Biochemist: The target is an XRE family transcriptional regulator from Nevskiaceae, possibly just one domain of it, and the binder is an antibody Fv.

Target sequence: MRDQHPSIFSVGRAIRARREGMKISQEDFAAEIGLDRAYYSHVERGKYNITLVVLFRIAAGLRCEPSELMPPLTELVELPPPMRSRGRRSKAT

Starting design: VH: QVQLVQSGAEVKKPGASVKVSCKASGYTFTSLVIHWVRQAPGQRLEWMGWIYPEDGDTKYSQKFQGRVTITRDTSASTAYMELSSLRSEDTAVYYCAGYPVEDGGYEIFPYWGQGTLVTVSS VL: DIQMTQSPSTLSASVGDRVTITCRASQSILLILAWYQQKPGKAPKLLIYDAFILQSGVPSRFSGSGSGTEFTLTISSLQPDDFATYYCQQHRGKYFTFGQGTKVEIK

Predicted starting complex, target first:
């Protein structure tokens, strides 16, 4: 079974931190930007590899630049392999 | 992919209740979101509410709050919509519609049931 | 609730015509708008979401535009299969609302 890429988890945490700084619930924030509540909750927990369009919608709702939600290059030094091609490495047996 | 099959047409008298079923297949039922939408003859579509089958959480349109109850039976992969205190203006086709939660980035309805005609007449 | 108003209510057109349908929201819905096609006795069919994005399997003659409070659905060259009723739908906020529909009839 494949774990999420660390970069996706990092984006989810950044989104959550900014939403919490705005003092708005997941439900109210998701509704404001037209996302399913359960879907949005999963995004914050790093469960989905979201599209750029979804990221842009979230960034607009947070009133921040999309780049502010991205991990810095230094955190990407140990880049996860491409998810589809890397998935072949997830278990050595 | 996701298939939604609804119960058959119903004829009811004013003041009665109706319960329409929506059986899902082709996808894990507890990973869907199910909405109910109705359409009176020649009229616009009207959103009634949603349910998350996983935990049974619901939200109702303000118009139907107090008259509508949406439930599910996870063992039967079936959602239900019950509308009480029926009036003649409740005559409509009732649809279930939905999407997998993982597709909830665009809260839209690519999957629809075939519709259930409910006729309320004295 | 956000009210959706479509215009025109009915339009008559010939095969090959360019058809434009307008949908107005009572307050900004950003790009959070979908278009559906419905034929008599059938469930609605999703055409376009996020105002611009064509649903898989929908012909490229359909397109959407607009943002905020004003949106359009365009059929570049009307085909016999396109005579139907079209609805816009918004999903910003806690409630979902549909426009009253635009019926496209053969001239």
């Amino acid at each position: 079974m494949r774990d999420q890429h660390p970069s996706i988890f990092s984006v989810g945490r950044a989104i959550r931190a900014r939403r919490e700084g705005m003092k708005i619930s997941q439900e109210d924030f998701a509704a404001e930007i037209g996302l399913d509540r359960a879907y949005y909750s999963h995004v914050e927990r790093g469960k989905y590899n979201i599209t750029l369009v979804v990221l842009f919608r979230i960034a607009a709702g947070l009133r921040c630049e999309p780049s502010e939600l991205m991990p810095p290059l230094t955190e990407l030094v140990e880049l996860p392999p491409p998810m589809r091609s890397r998935g072949r490495r997830s278990k050595a047996t | 992919q996701v298939q939604l099959v609804q119960s058959g047409a119903e004829v009811k008298k004013p003041g009665a209740s109706v319960k329409v079923s929506c059986k899902a297949s082709g996808y894990t039922f507890t990973s869907l979101v199910i909405h109910w939408v109705r359409q009176a003859p020649g009229q616009r579509l009207e959103w009634m509410g949603w349910i998350y089958p996983e935990d049974g959480d619901t939200k109702y349109s303000q118009k139907f709050q107090g008259r509508v109850t949406i439930t599910r039976d996870t063992s039967a992969s079936t959602a239900y919509m019950e509308l009480s205190s029926l009036r003649s203006e409740d005559t409509a086709v009732y649809y279930c519609a939905g999407y997998p939660v993982e597709d909830g980035g665009y809260e839209i309805f690519p999957y629809w049931g075939q519709g259930t005609l409910v006729t309320v007449s004295s | 609730d956000i009210q959706m108003t479509q215009s025109p209510s009915t339009l008559s057109a010939s095969v090959g015509d360019r058809v434009t349908i307008t949908c107005r929201a009572s307050q900004s819905i950003l790009l959070i708008l979908a278009w559906y096609q419905q034929k008599p006795g059938k469930a609605p069919k999703l055409l376009i979401y996020d105002a611009f994005i064509l649903q898989s399997g929908v012909p490229s003659r359909f397109s959407g535009s607009g943002s905020g409070t004003e949106f359009t659905l365009t059929i570049s060259s009307l085909q016999p299969d396109d005579f139907a009723t079209y609805y816009c739908q918004q999903h910003r906020g806690k409630y979902f609302t549909f426009g009253q529909g635009t019926k496209v009839e053969i001239k």

Where does the antibody sit?

Structural biologist: Mainly on the target's helical and loop residues from E27 to Y39, with Y48 and R57 also involved. Numbering runs sequentially along each chain, without an antibody scheme. All structures and outcomes here come from prediction, and none from binding measurements.

Biochemist: What happens with heavy-chain Y to R at position 99 together with G to S at position 105, both in CDR-H3?

Structural biologist: That candidate ranks worse than the starting design, so neither mutation stays. Y99 hydrogen bonds to and rests against the target's D36, while the backbone of G105 hydrogen bonds to the target's R57. The mutant cannot be placed reliably, so its contacts are unknown and neither change can be singled out.

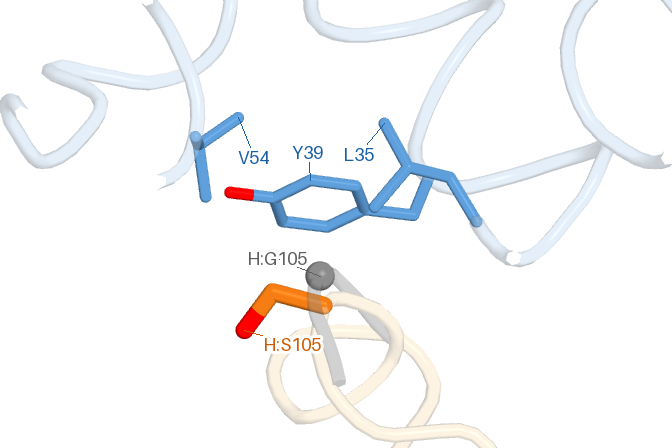
Heavy-chain G to S at position 105, with the old residue in gray, the new one in orange, and target L35, Y39 and V54 in blue. Each close-up shows one of several predicted models, with close polar atoms joined by dashes; the text goes by what most predictions agree on, which may be fewer bonds.

Biochemist: And heavy-chain E to R at position 107, in the same loop?

Structural biologist: It ranks far better and becomes the best design so far. E107 presses a negative charge against the target's negative D36. Arginine lies against target A31, L35 and D36 and hydrogen bonds to the backbone of A31. Replacing repulsion with a complementary charge and a long hydrogen-bond donor probably explains the gain, despite a lost salt bridge between light-chain K94 and target D28.

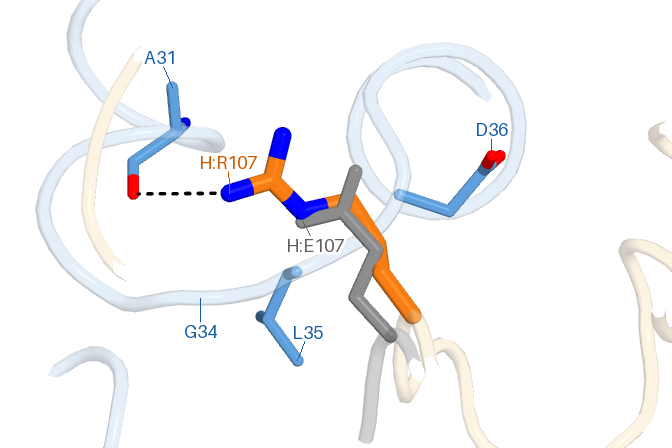
Heavy-chain E to R at position 107, with target A31, G34, L35 and D36.

Biochemist: What about heavy-chain Y to L at position 99, alone?

Structural biologist: It scores far below the best design so far, so tyrosine stays. Leucine has no hydroxyl to hydrogen bond with target D36 and only grazes it. Light-chain H91 also loses its packing against target G34. Tyrosine's reach and polar tip both seem to matter.

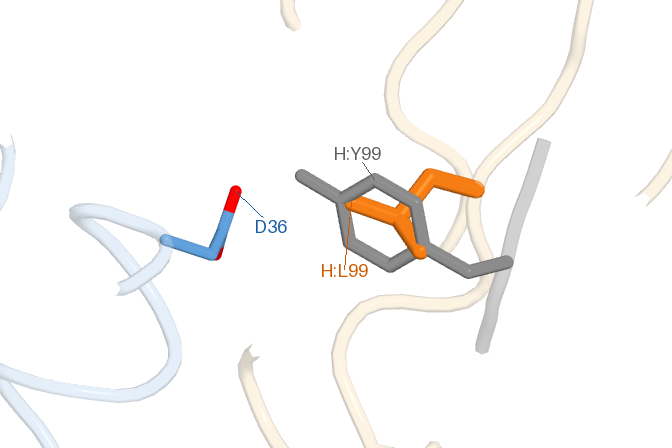
Heavy-chain Y to L at position 99, with target D36.

Biochemist: How does light-chain Y to R at position 49, in the framework, fare?

Structural biologist: It is predicted to be neutral and is not kept. Neither residue makes lasting contact with the target, so the added charge apparently finds no partner.

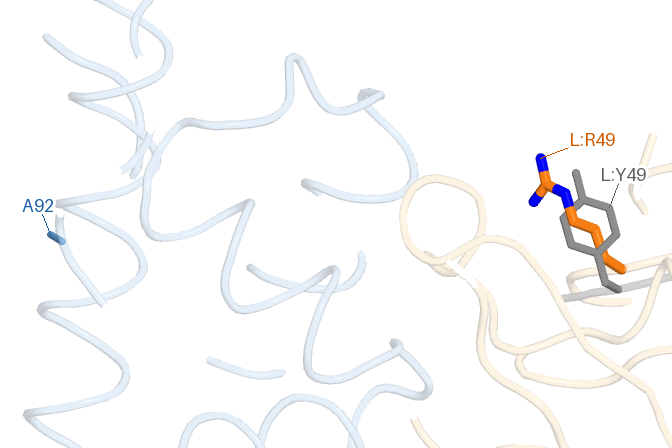
Light-chain Y to R at position 49, with target A92.

Biochemist: Suppose the heavy chain takes R to H at position 107.

Structural biologist: That ranks far worse, and arginine remains. Histidine still touches target D36 but gives up the hydrogen bond to A31 and the packing against A31 and L35. Light-chain K94 regains its salt bridge with target D28, while light-chain H91 loses contact with target G34. Histidine is shorter and mostly uncharged, which suggests that simply removing the acid is not enough.

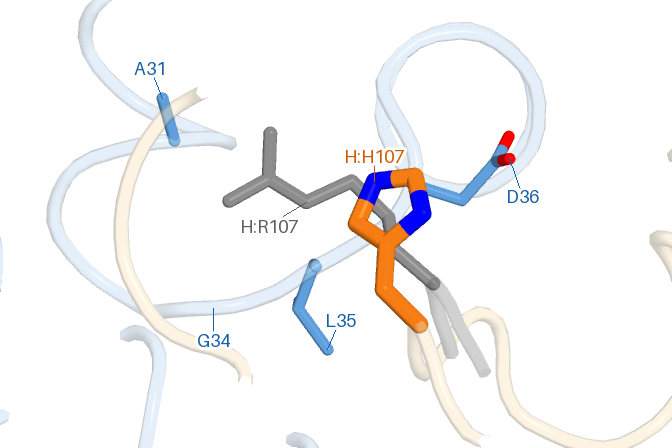
Heavy-chain R to H at position 107, with target A31, G34, L35 and D36.

Biochemist: What does light-chain D to F at position 50, in CDR-L2, do?

Structural biologist: It is predicted to be deleterious and is dropped. Aspartate forms a salt bridge with target R57. Phenylalanine instead leans on target V53 and R57, and heavy-chain R107 loses its packing against target A31. The ring's contacts seem a poor exchange for the charge pair.

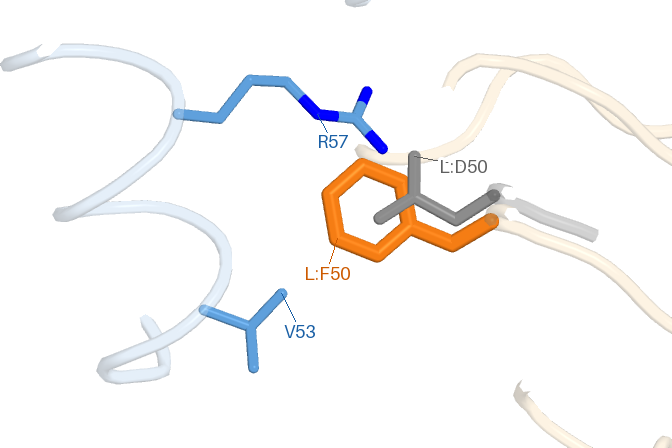
Light-chain D to F at position 50, with target V53 and R57.

Biochemist: And heavy-chain Y to I at position 106, in CDR-H3, with light-chain L to M at position 31, in CDR-L1?

Structural biologist: The pair ranks better, and both mutations enter the best design so far. Y106 brushes target G34, V53, V54 and R57, whereas isoleucine brushes G34, L35 and R57. Light-chain L31 grazes target R57, and methionine makes no consistent contact. Elsewhere, heavy-chain D57 gains packing against target R37, and heavy-chain V101 against target D36. The loops may settle more snugly, but neither mutation can be credited alone.

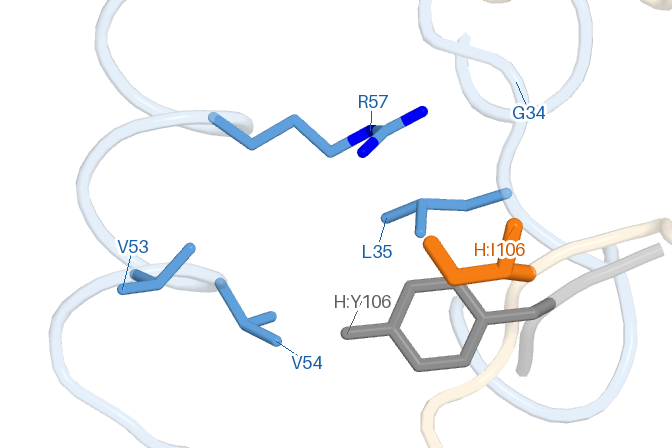
Heavy-chain Y to I at position 106, with target G34, L35, V53, V54 and R57.

Biochemist: What about heavy-chain S to G at position 31, in CDR-H1?

Structural biologist: The candidate scores about level with the best design so far, so serine stays. Neither residue engages the target consistently, so losing the hydroxyl presumably costs little.

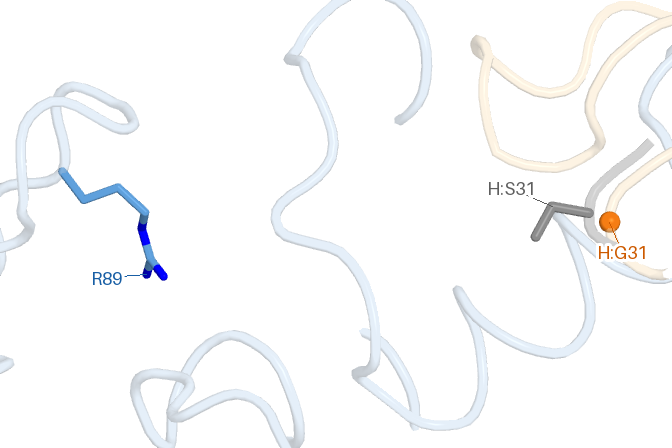
Heavy-chain S to G at position 31, with target R89.

Biochemist: How about light-chain I to L at position 32, in CDR-L1?

Structural biologist: It ranks worse and is set aside. Both isomers sit against target I33 and G34, so the contacts do not explain the difference. Isoleucine's branching near the backbone may fit better, but that is a guess.

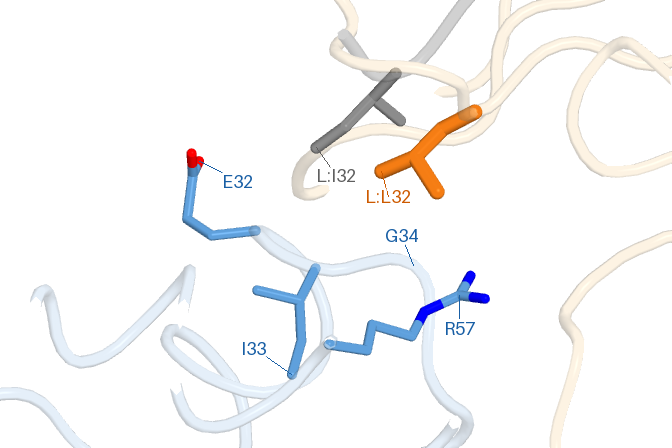
Light-chain I to L at position 32, with target E32, I33, G34 and R57.

Biochemist: What comes of light-chain D to S at position 50 plus G to A at position 93, in CDR-L3?

Structural biologist: Together they are predicted to be strongly deleterious, and both are discarded. D50 pairs with target R57, and G93 makes a backbone-to-backbone hydrogen bond with target A31. The mutant's placement is too uncertain to read contacts from. Serine lacks the charge and alanine restricts the backbone, so either could be responsible.

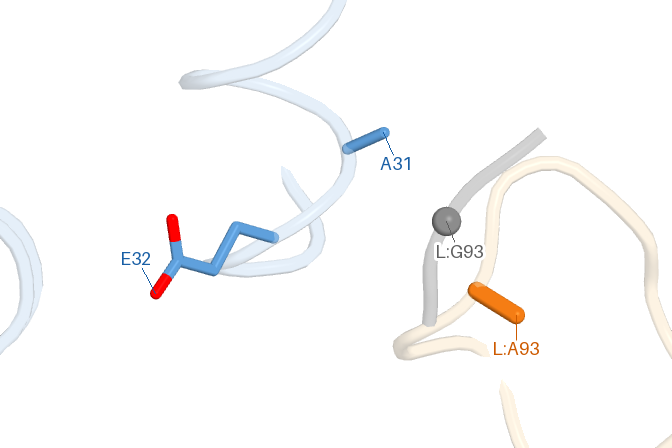
Light-chain G to A at position 93, with target A31 and E32.

Biochemist: And heavy-chain V to I at position 101, in CDR-H3?

Structural biologist: It ranks about the same, so valine is retained. Both residues nestle against target D36, A38 and Y39. There appears to be room for the extra carbon, but no reward for it.

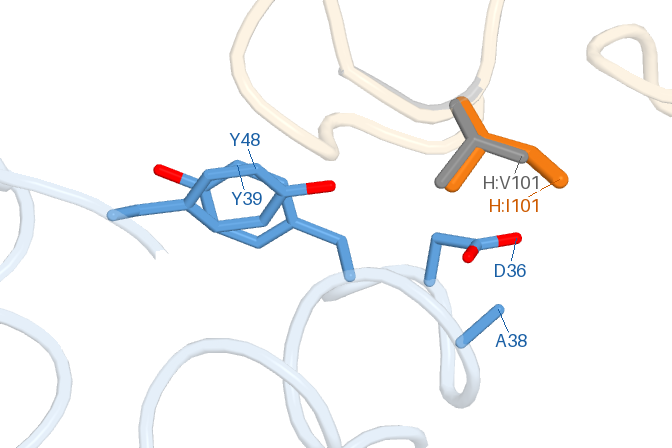
Heavy-chain V to I at position 101, with target D36, A38, Y39 and Y48.

Biochemist: Consider heavy-chain V to Y at position 33, in CDR-H1, with light-chain G to V at position 93.

Structural biologist: This candidate scores far below the best design so far and is not carried forward. V33 only skims target D36, and G93 supplies the backbone hydrogen bond to target A31. No dependable arrangement emerges for the mutant. Both mutations add bulk, so crowding is plausible, though it cannot be pinned on either.

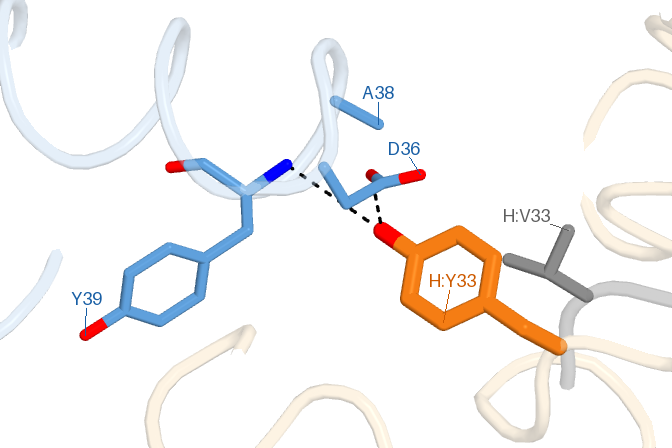
Heavy-chain V to Y at position 33, with target D36, A38 and Y39.

Biochemist: What about light-chain R to N at position 92, in CDR-L3?

Structural biologist: It ranks far worse, leaving arginine in place. Arginine lies along target E32, forms a salt bridge with it and hydrogen bonds to its backbone. Asparagine keeps only the backbone bond, so the long, charged side chain is probably what counts.

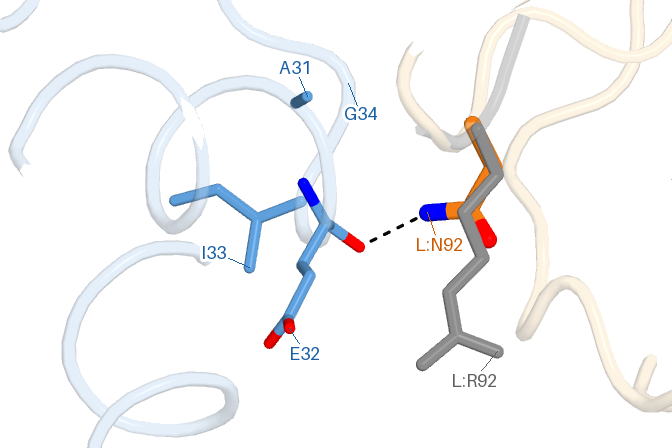
Light-chain R to N at position 92, with target A31, E32, I33 and G34.

Biochemist: And light-chain D to L at position 50?

Structural biologist: It scores below the best design so far, so aspartate stays. The salt bridge with target R57 gives way to a glancing touch. The heavy-chain contacts shift too: Y52, G104 and G105 gain hydrogen bonds involving backbone atoms with target R37, D36 and R57, respectively. However, heavy-chain D55 loses its salt bridge with target R37, and heavy-chain D57 and V101 lose their packing against target R37 and D36. As with phenylalanine, a nonpolar side chain seems unable to replace the acid.

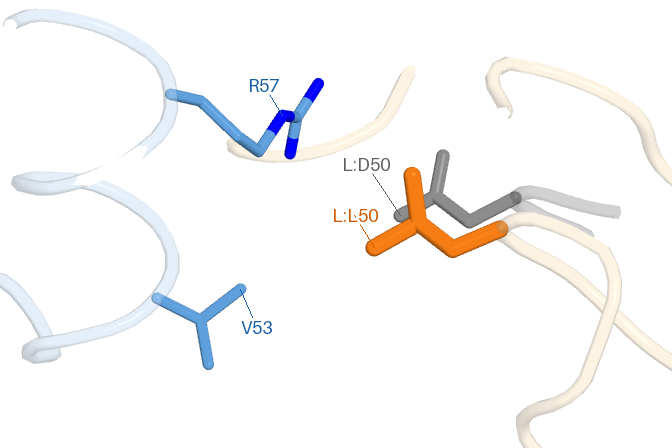
Light-chain D to L at position 50, with target V53 and R57.

Biochemist: How does heavy-chain Y to F at position 27, in CDR-H1, turn out?

Structural biologist: The ranking is essentially unchanged, and tyrosine is kept. Neither ring holds a stable contact with the target, so the hydroxyl appears unimportant to the interface.

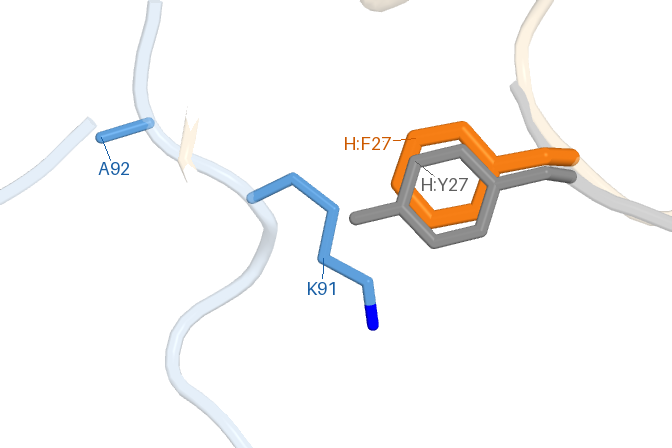
Heavy-chain Y to F at position 27, with target K91 and A92.

Biochemist: Which design is best overall?

Structural biologist: The one with heavy-chain E to R at position 107 and Y to I at position 106, plus light-chain L to M at position 31. It ranks far better than the start, although its predicted interface is only moderately confident.

Final design: VH: QVQLVQSGAEVKKPGASVKVSCKASGYTFTSLVIHWVRQAPGQRLEWMGWIYPEDGDTKYSQKFQGRVTITRDTSASTAYMELSSLRSEDTAVYYCAGYPVEDGGIRIFPYWGQGTLVTVSS VL: DIQMTQSPSTLSASVGDRVTITCRASQSILMILAWYQQKPGKAPKLLIYDAFILQSGVPSRFSGSGSGTEFTLTISSLQPDDFATYYCQQHRGKYFTFGQGTKVEIK

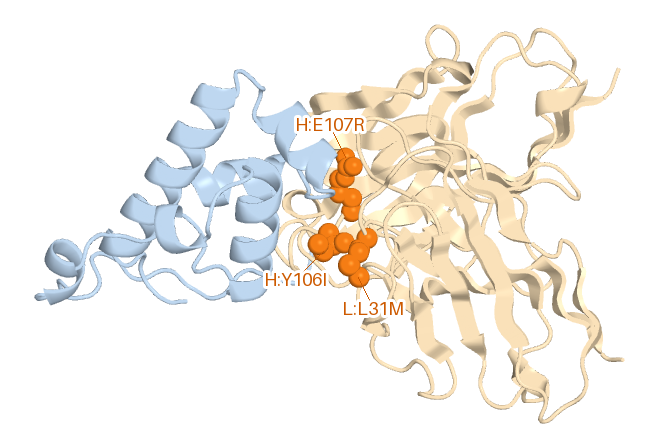
The whole final complex, with the target in pale blue, the binder in pale orange and the side chains that differ from the start as orange spheres.

Biochemist: So what does this target want from a binder?

Structural biologist: The predictions favor complementary charges and hydrogen bonds centered on the target's A31 to R37. Around target D36, they favor heavy-chain arginine at 107 and tyrosine at 99, with valine or isoleucine at 101. In the light chain, they favor arginine at 92 for target E32, aspartate at 50 for target R57, and isoleucine at 32 against target I33 and G34.

The modelled interface also uses heavy-chain Y52 against target D36, D55 and D57 against target R37, and K59 against target E27, though no candidate varies these. Glycines at heavy-chain 105 and light-chain 93 make backbone hydrogen bonds and look prudent to keep, but they change only in paired mutations.

The predictions argue against an acid at heavy-chain 107, shorter replacements for either arginine or for heavy-chain Y99, and nonpolar residues at light-chain 50. Mutations at positions with no lasting target contact make little predicted difference.